Researcher: The target is a MoaD/ThiS family protein from the TACK group.

Target sequence: MEGGGLRVKVVLASIYREAAGVKELDLNLPEGATLRDLLLKLAELYGGPFTRLMAEDGSISRDALLFVNGMSLRDASSKLKEGDFVFIASENVEAEASFIKNK

Starting minibinder sequence: DEEIKEKRKEATQEIMILMADLLDKILDAGNKIEERFKIIREAKEKAEEIYEKYKKEFENDEEYKKMFKKTYKVLVDVIKRQEDLAKEKENQ

The predicted pose of the binder on its target:
Amino acid sequence: MEGGGLRVKVVLASIYREAAGVKELDLNLPEGATLRDLLLKLAELYGGPFTRLMAEDGSISRDALLFVNGMSLRDASSKLKEGDFVFIASENVEAEASFIKNK
Amino acid sequence: DEEIKEKRKEATQEIMILMADLLDKILDAGNKIEERFKIIREAKEKAEEIYEKYKKEFENDEEYKKMFKKTYKVLVDVIKRQEDLAKEKENQ
């Protein structure tokens, strides 16, 4: 019997919260899952800005605030562990024209 | 010590919650520049309250004090970034 997997809590803000429609979610990932696996899963689930959060070469968007347990983590190959708390937001909060939000 | 470990977790979560709230409010404010500045001032005030709340809790634990300050600096830098962006937009 292989180990089950790992569960992480993901908190989303700014454009990522907007795209997902939720502020937080719990995700189950395979044992040994990396930050790359998490980001790819989010892109699969929600599309939009999640598809541009990580480039094909594994580099993470410079505008992204990406923290695991309160510490910046930008190495896509880093392994996650059970109970990790992941925060994802963008410092680039420029919206389209403000009249759209006001109307 | 399990109590101090839980305090570190609480502090981290409180900082991240404030950061999320700030960024959501700024996004919602859009081009309302005066509203952005109001949000930023309120975030600065809440950030100071968090700092005062937790600095005493970690006073005798240098490792957790260092970890708290590192996480807190992230919040301060995000607030500063939003302030700089608002100033740029004000000048356009």

Modeller: All structures and binding outcomes here are computational predictions, and none has been measured.

Researcher: What is the expected effect of L23N+D77Y+V78A? Binder Leu23, in helix 1, grazes target Ser14, Leu65, Ala89, Ser90 and Val93. In helix 3, Asp77 brushes target Glu91, and Val78 rests against target Leu65 and Glu91.

Modeller: Binding is likely much impaired, so the start remains the incumbent. The variant cannot be placed reliably on the target. Losing two hydrophobic side chains may be responsible, but the mutations are not separated.

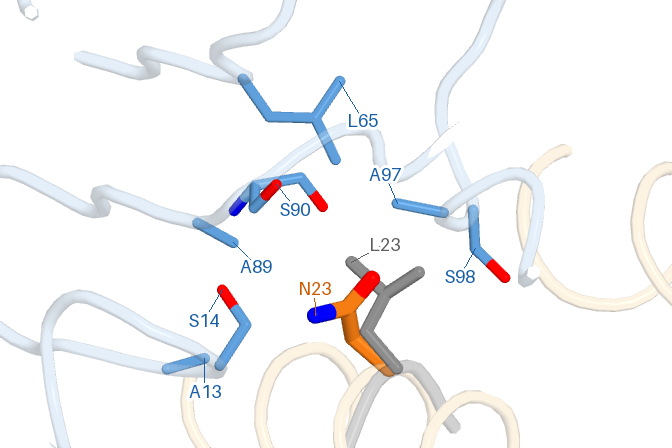
L23N, with the old side chain gray, the new one orange, and target residues including Ser14, Leu65 and Ala89 blue. Throughout, dashed lines are the polar contacts of just the one model drawn; the description keeps to bonds found in a majority of the models.

Researcher: Binder Val74, in helix 3, sits against target Phe67. Does the V74I variant bind more tightly than the incumbent?

Modeller: Yes, much more tightly in the prediction, and V74I is carried forward. Ile74 keeps that contact, and binder Met67 now meets target Met71. The extra carbon probably fills space beside the aromatic ring.

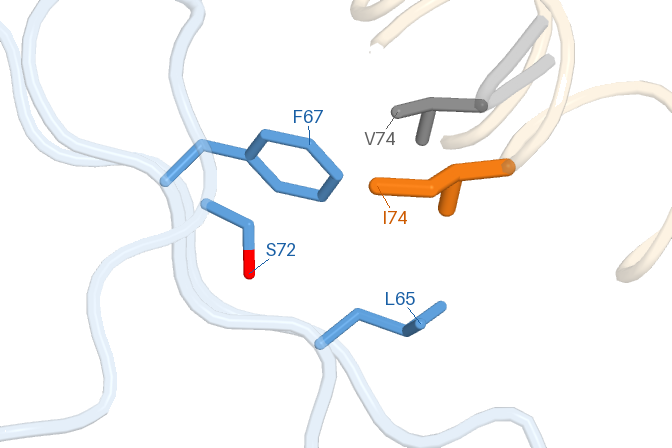
V74I with target Leu65, Phe67 and Ser72.

Researcher: Would L27Q hurt binding? Leu27, in binder helix 1, contacts target Ser14, Ile15, Glu18 and Val93.

Modeller: Yes, it's predicted to hurt badly. Gln27 still touches target Ser14 and hydrogen-bonds to Glu18 and the Ile15 backbone, but leaves Val93, while binder Met19 loses target Leu65. The new polar bonds apparently cannot replace leucine's hydrophobic fit.

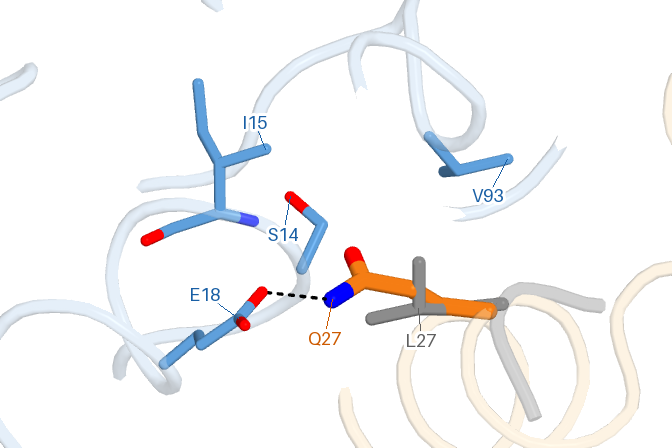
L27Q with target Ser14, Ile15, Glu18 and Val93.

Researcher: In the incumbent, binder Leu23 lies against target Glu91. What should I expect from L23R?

Modeller: Likely far weaker binding, with no dependable bound arrangement emerging. Although a glutamate is nearby, a long, charged side chain may be hard to accommodate where leucine fits.

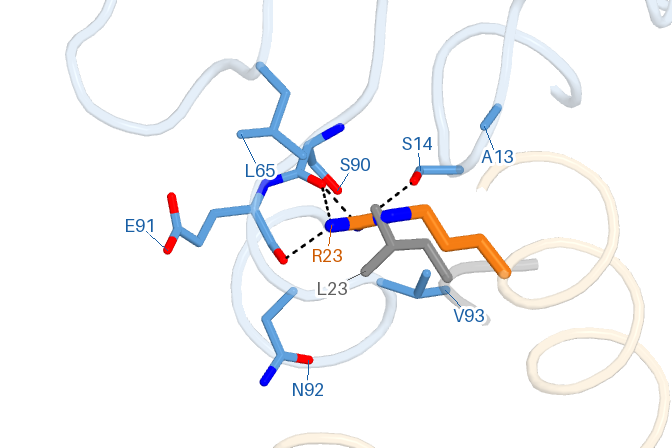
L23R amid target residues including Leu65, Glu91 and Val93.

Researcher: Binder Ala20, in helix 1, touches target Phe87. Does A20L tighten binding?

Modeller: No, predicted binding is weaker. Leu20 reaches target Ala13 as well as Phe87, and binder Met16 gains target Gly70, but binder Met19 loses Phe87. The added bulk may disturb the neighbouring packing.

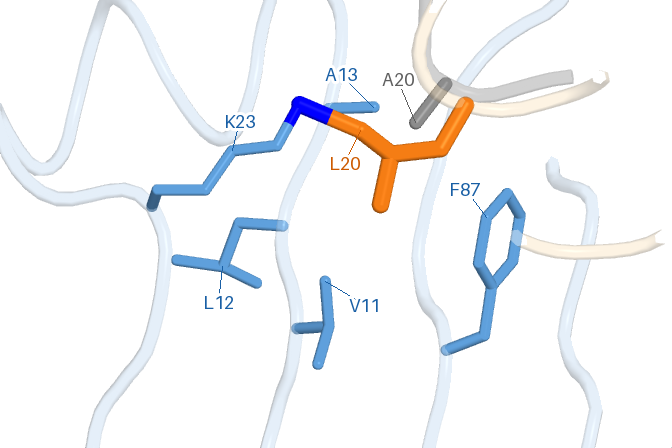
A20L near target residues including Ala13 and Phe87.

Researcher: Arg81, in binder helix 3, forms salt bridges with target Asp63 and Glu91 and leans on the latter. Would R81M hurt?

Modeller: Yes, the predicted loss is large. Met81 stays against Glu91, but both salt bridges disappear, which suggests that this acidic patch needs a positive partner.

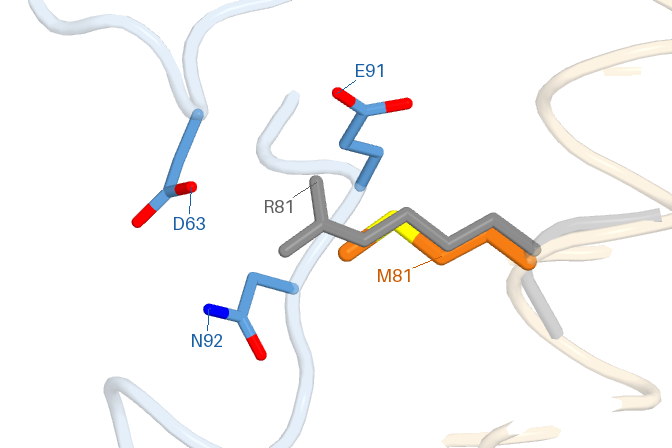
R81M with target Asp63, Glu91 and Asn92.

Researcher: How is M16L+R36K+K87I expected to fare? Binder Met16, in helix 1, contacts target Phe67 and Phe87. Arg36, in helix 2, forms a salt bridge with target Glu94, and Lys87, in helix 3, has no stable target contact.

Modeller: Binding likely improves, and this variant becomes the incumbent. Leu16 retains both phenylalanines, Lys36 retains the salt bridge, and Ile87 has no lasting contact either. The less flexible leucine might suit the aromatic patch, but no single mutation can be credited.

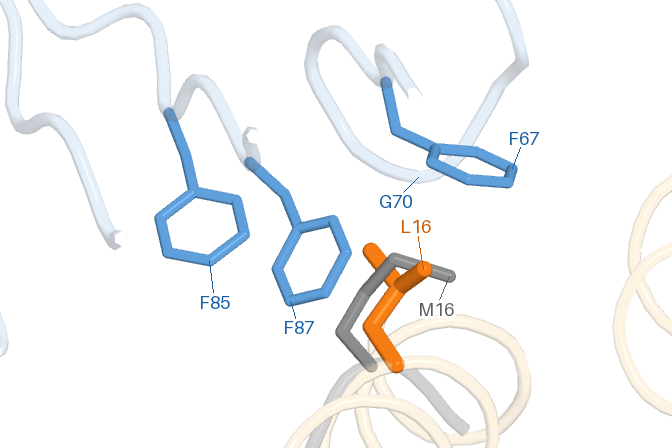
M16L with target Phe67, Gly70, Phe85 and Phe87.

Researcher: Binder Thr12, in helix 1, rests on target Gly70. Does the T12S variant bind more tightly?

Modeller: No, it is predicted to bind about as tightly, so Thr12 stays. Ser12 only skims Gly70, and binder Lys36 loses its salt bridge to target Glu94. Neither contact seems decisive here.

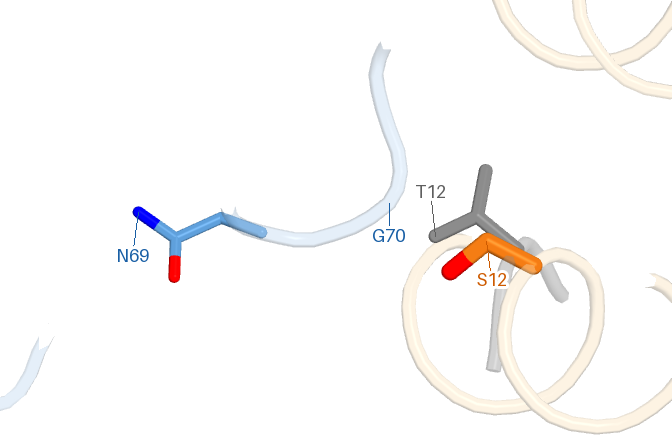
T12S with target Asn69 and Gly70.

Researcher: Would M19I hurt? Met19, in binder helix 1, currently lies across target Leu65 and Phe67.

Modeller: Yes, it's predicted to hurt. Ile19 contacts target Phe87 instead of those two. A shorter, branched side chain probably lacks methionine's reach across this surface.

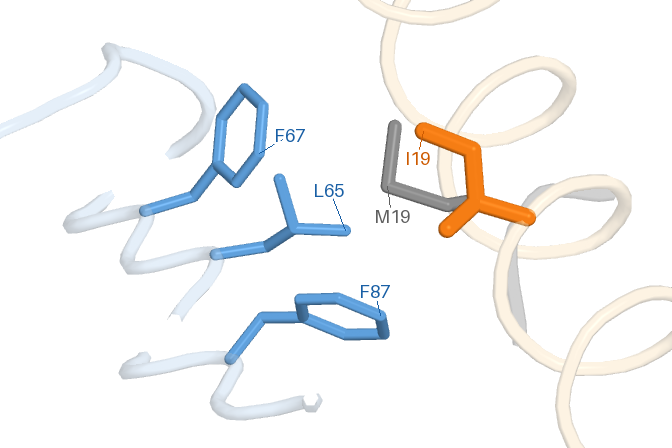
M19I with target Leu65, Phe67 and Phe87.

Researcher: Binder Lys89, in helix 3, lies along target Glu94 and forms a salt bridge with it. What is the outlook for K89R?

Modeller: Binding is likely comparable, and Lys89 stays. Arg89 preserves the salt bridge, so either positive residue appears adequate.

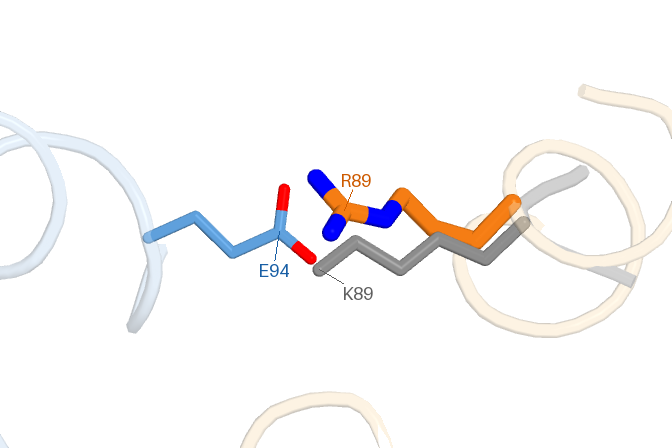
K89R with target Glu94.

Researcher: Binder Leu27 now contacts target Ser14, Glu18 and Val93. Does L27F give tighter binding?

Modeller: No, the modelled binding is weaker. Phe27 keeps those partners and adds target Ile15 and Ala97, but binder Val78 loses target Glu91. The ring may be too bulky to sit here without shifting the binder.

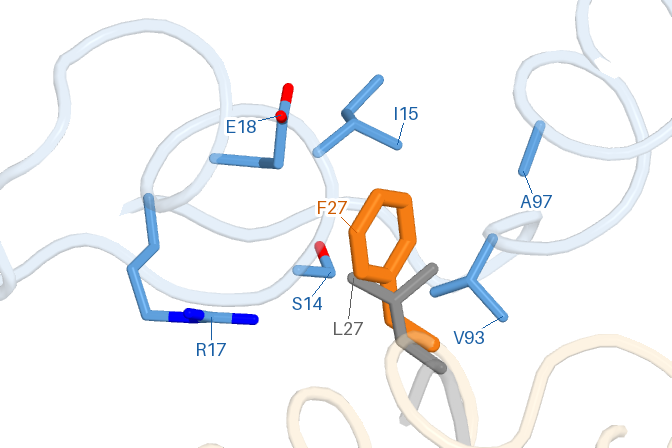
L27F among target residues including Ser14, Ile15, Glu18, Val93 and Ala97.

Researcher: Arg8, in binder helix 1, has no consistent contact with the target. Would R8F hurt?

Modeller: No, it's predicted to help, and R8F joins the incumbent. Phe8 settles against target Met71. Aromatic rings pair well with methionine, so this plausibly extends the hydrophobic interface.

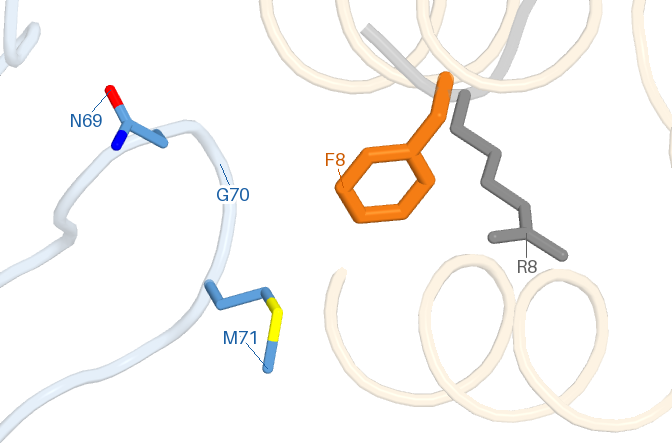
R8F with target Asn69, Gly70 and Met71.

Researcher: Binder Thr71, in helix 3, touches target Phe67 and hydrogen-bonds to the Gly70 backbone. What is expected of T71Q?

Modeller: Binding is likely much impaired. Gln71 keeps the hydrogen bond but trades target Phe67 for Met71. Binder Met19 also loses target Phe87, and binder Met67 loses target Met71. Compact threonine seems to supply the bond without displacing the surrounding packing.

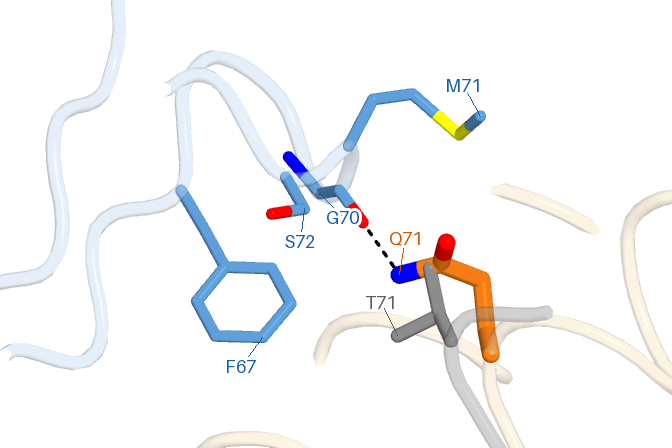
T71Q with target Phe67, Gly70, Met71 and Ser72.

Researcher: Does A20G, which removes the binder methyl group resting on target Phe87, tighten binding?

Modeller: No, predicted binding is about the same, so Ala20 stays. Gly20 makes only glancing contact with target Ala13 and Phe87. Given the leucine result, staying small may matter more here than the contact itself.

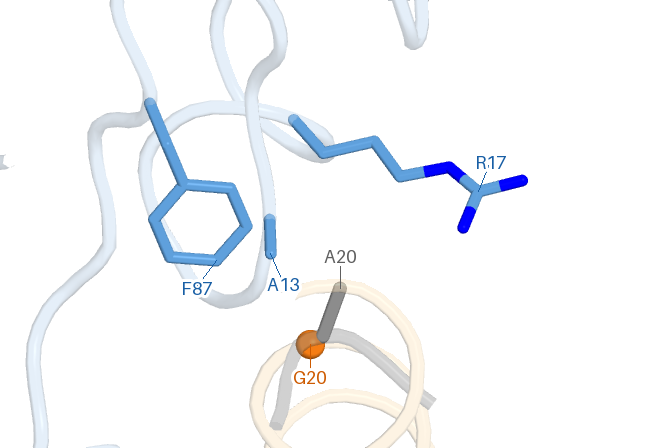
A20G with target Ala13, Arg17 and Phe87.

Researcher: Would M19I+E63Y+D77N hurt? Binder Met19 now spans target Leu65, Phe67 and Phe87, while Glu63 and Asp77, in binder helix 3, have no regular target partners.

Modeller: No, likely no real effect, and the incumbent stands. Ile19 keeps only Phe87, while binder Tyr63 grazes target Met71 and binder Asn77 grazes target Glu91. M19I alone was unfavorable before R8F was added. That change or the accompanying mutations might compensate, but the contacts don't settle it.

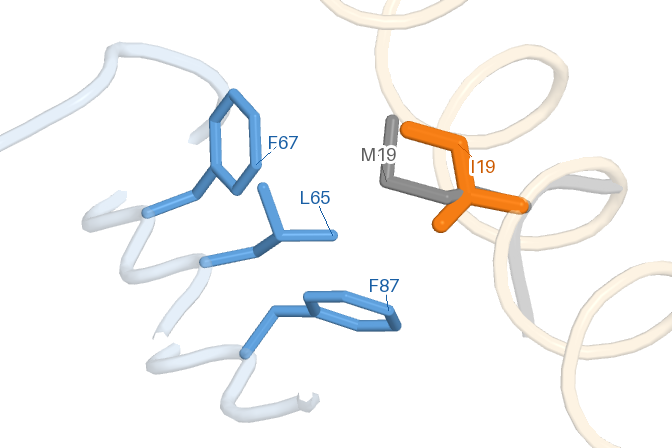
M19I in the combined variant, with target Leu65, Phe67 and Phe87.

Researcher: Binder Asp24, in helix 1, touches target Ala13 and Arg17, forms a salt bridge with that arginine, and hydrogen-bonds to the target's Ser14 backbone. What is the expected outcome of D24F?

Modeller: Likely a large loss of binding. Phe24 holds no stable target contact, presumably because its ring can replace neither the charge pairing nor the hydrogen bond.

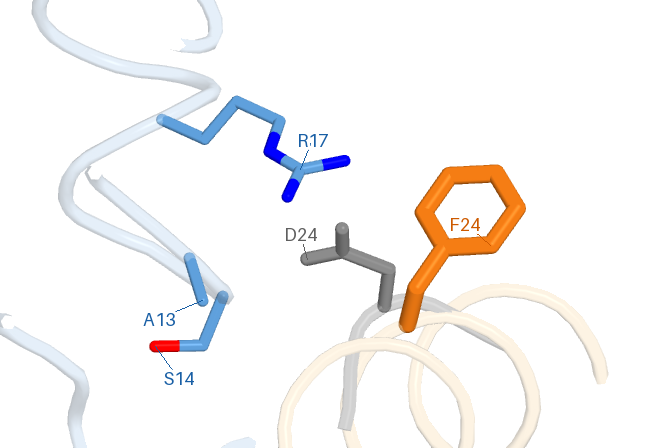
D24F with target Ala13, Ser14 and Arg17.

Researcher: Does E34D+R41K+D77N bind more tightly? Binder Glu34 and Arg41, in helix 2, lack persistent target contacts, as does Asp77.

Modeller: No, about as tightly by prediction, so it is not kept. Asp34 and Lys41 remain unengaged, and Asn77 just brushes target Glu91. These mild changes probably lie too far from the main contacts to matter.

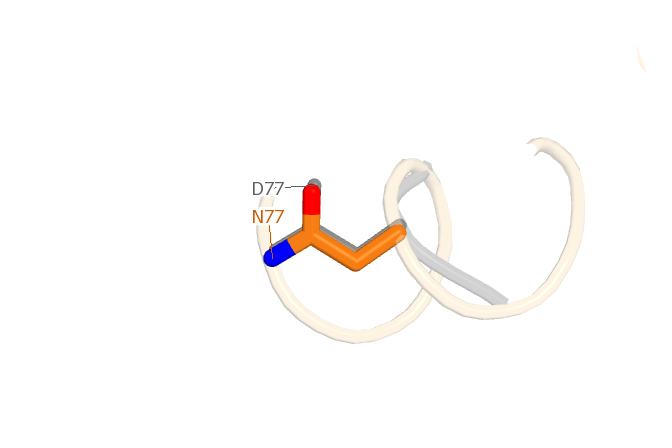
D77N in the combined variant, with no target residue near enough to draw.

Researcher: Would D77N alone hurt, given that binder Asp77 has no steady partner on the target?

Modeller: No, little effect is predicted, and Asp77 stays. Asn77 again skims target Glu91, and binder Ile26 gains contact with target Val93. The negative charge here seems dispensable.

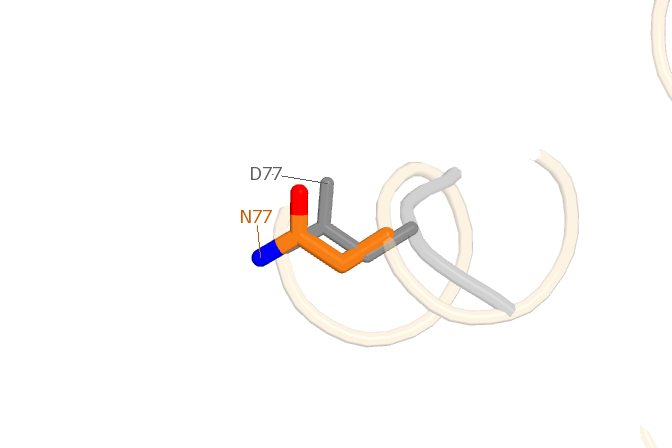
D77N alone, with no target residue near enough to draw.

Researcher: Which design comes out best overall?

Modeller: The incumbent carrying R8F+M16L+R36K+V74I+K87I. It has a confidently modelled interface and is predicted to bind far better than the start.

Final sequence: DEEIKEKFKEATQEILILMADLLDKILDAGNKIEEKFKIIREAKEKAEEIYEKYKKEFENDEEYKKMFKKTYKILVDVIKRQEDLAIEKENQ

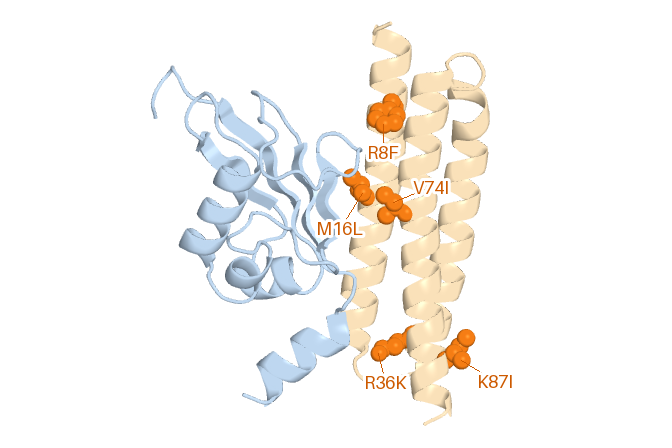
The final complex, with the target pale blue, the binder pale orange, and side chains that differ from the start as orange spheres.

Researcher: What does this target want from a binder?

Modeller: The predictions favor well-fitted hydrophobic side chains over the target's strand residues Leu65, Phe67 and Phe87, supplied by binder Leu16, Met19, Ile74 and Val78, with a small residue at position 20. At the adjacent target loop, they favor binder Phe8 against Met71 and a compact Thr71 bonding to the Gly70 backbone. Leucine suits binder positions 23 and 27, beside target Val93.

Around this core, they favor complementary charges: binder Asp24 for target Arg17, binder Arg81 for target Glu91, and lysine or arginine at binder position 89 for target Glu94. Binder Lys36 also pairs with Glu94, and binder Gln82 hydrogen-bonds to the Glu91 backbone, though neither position is tested alone.

The predictions disfavor replacing binder Asp24 or Arg81 with hydrophobic residues, putting polar or charged residues at 23 or 27, and adding bulk at 20, 27 or 71, even when the larger side chain reaches new target residues.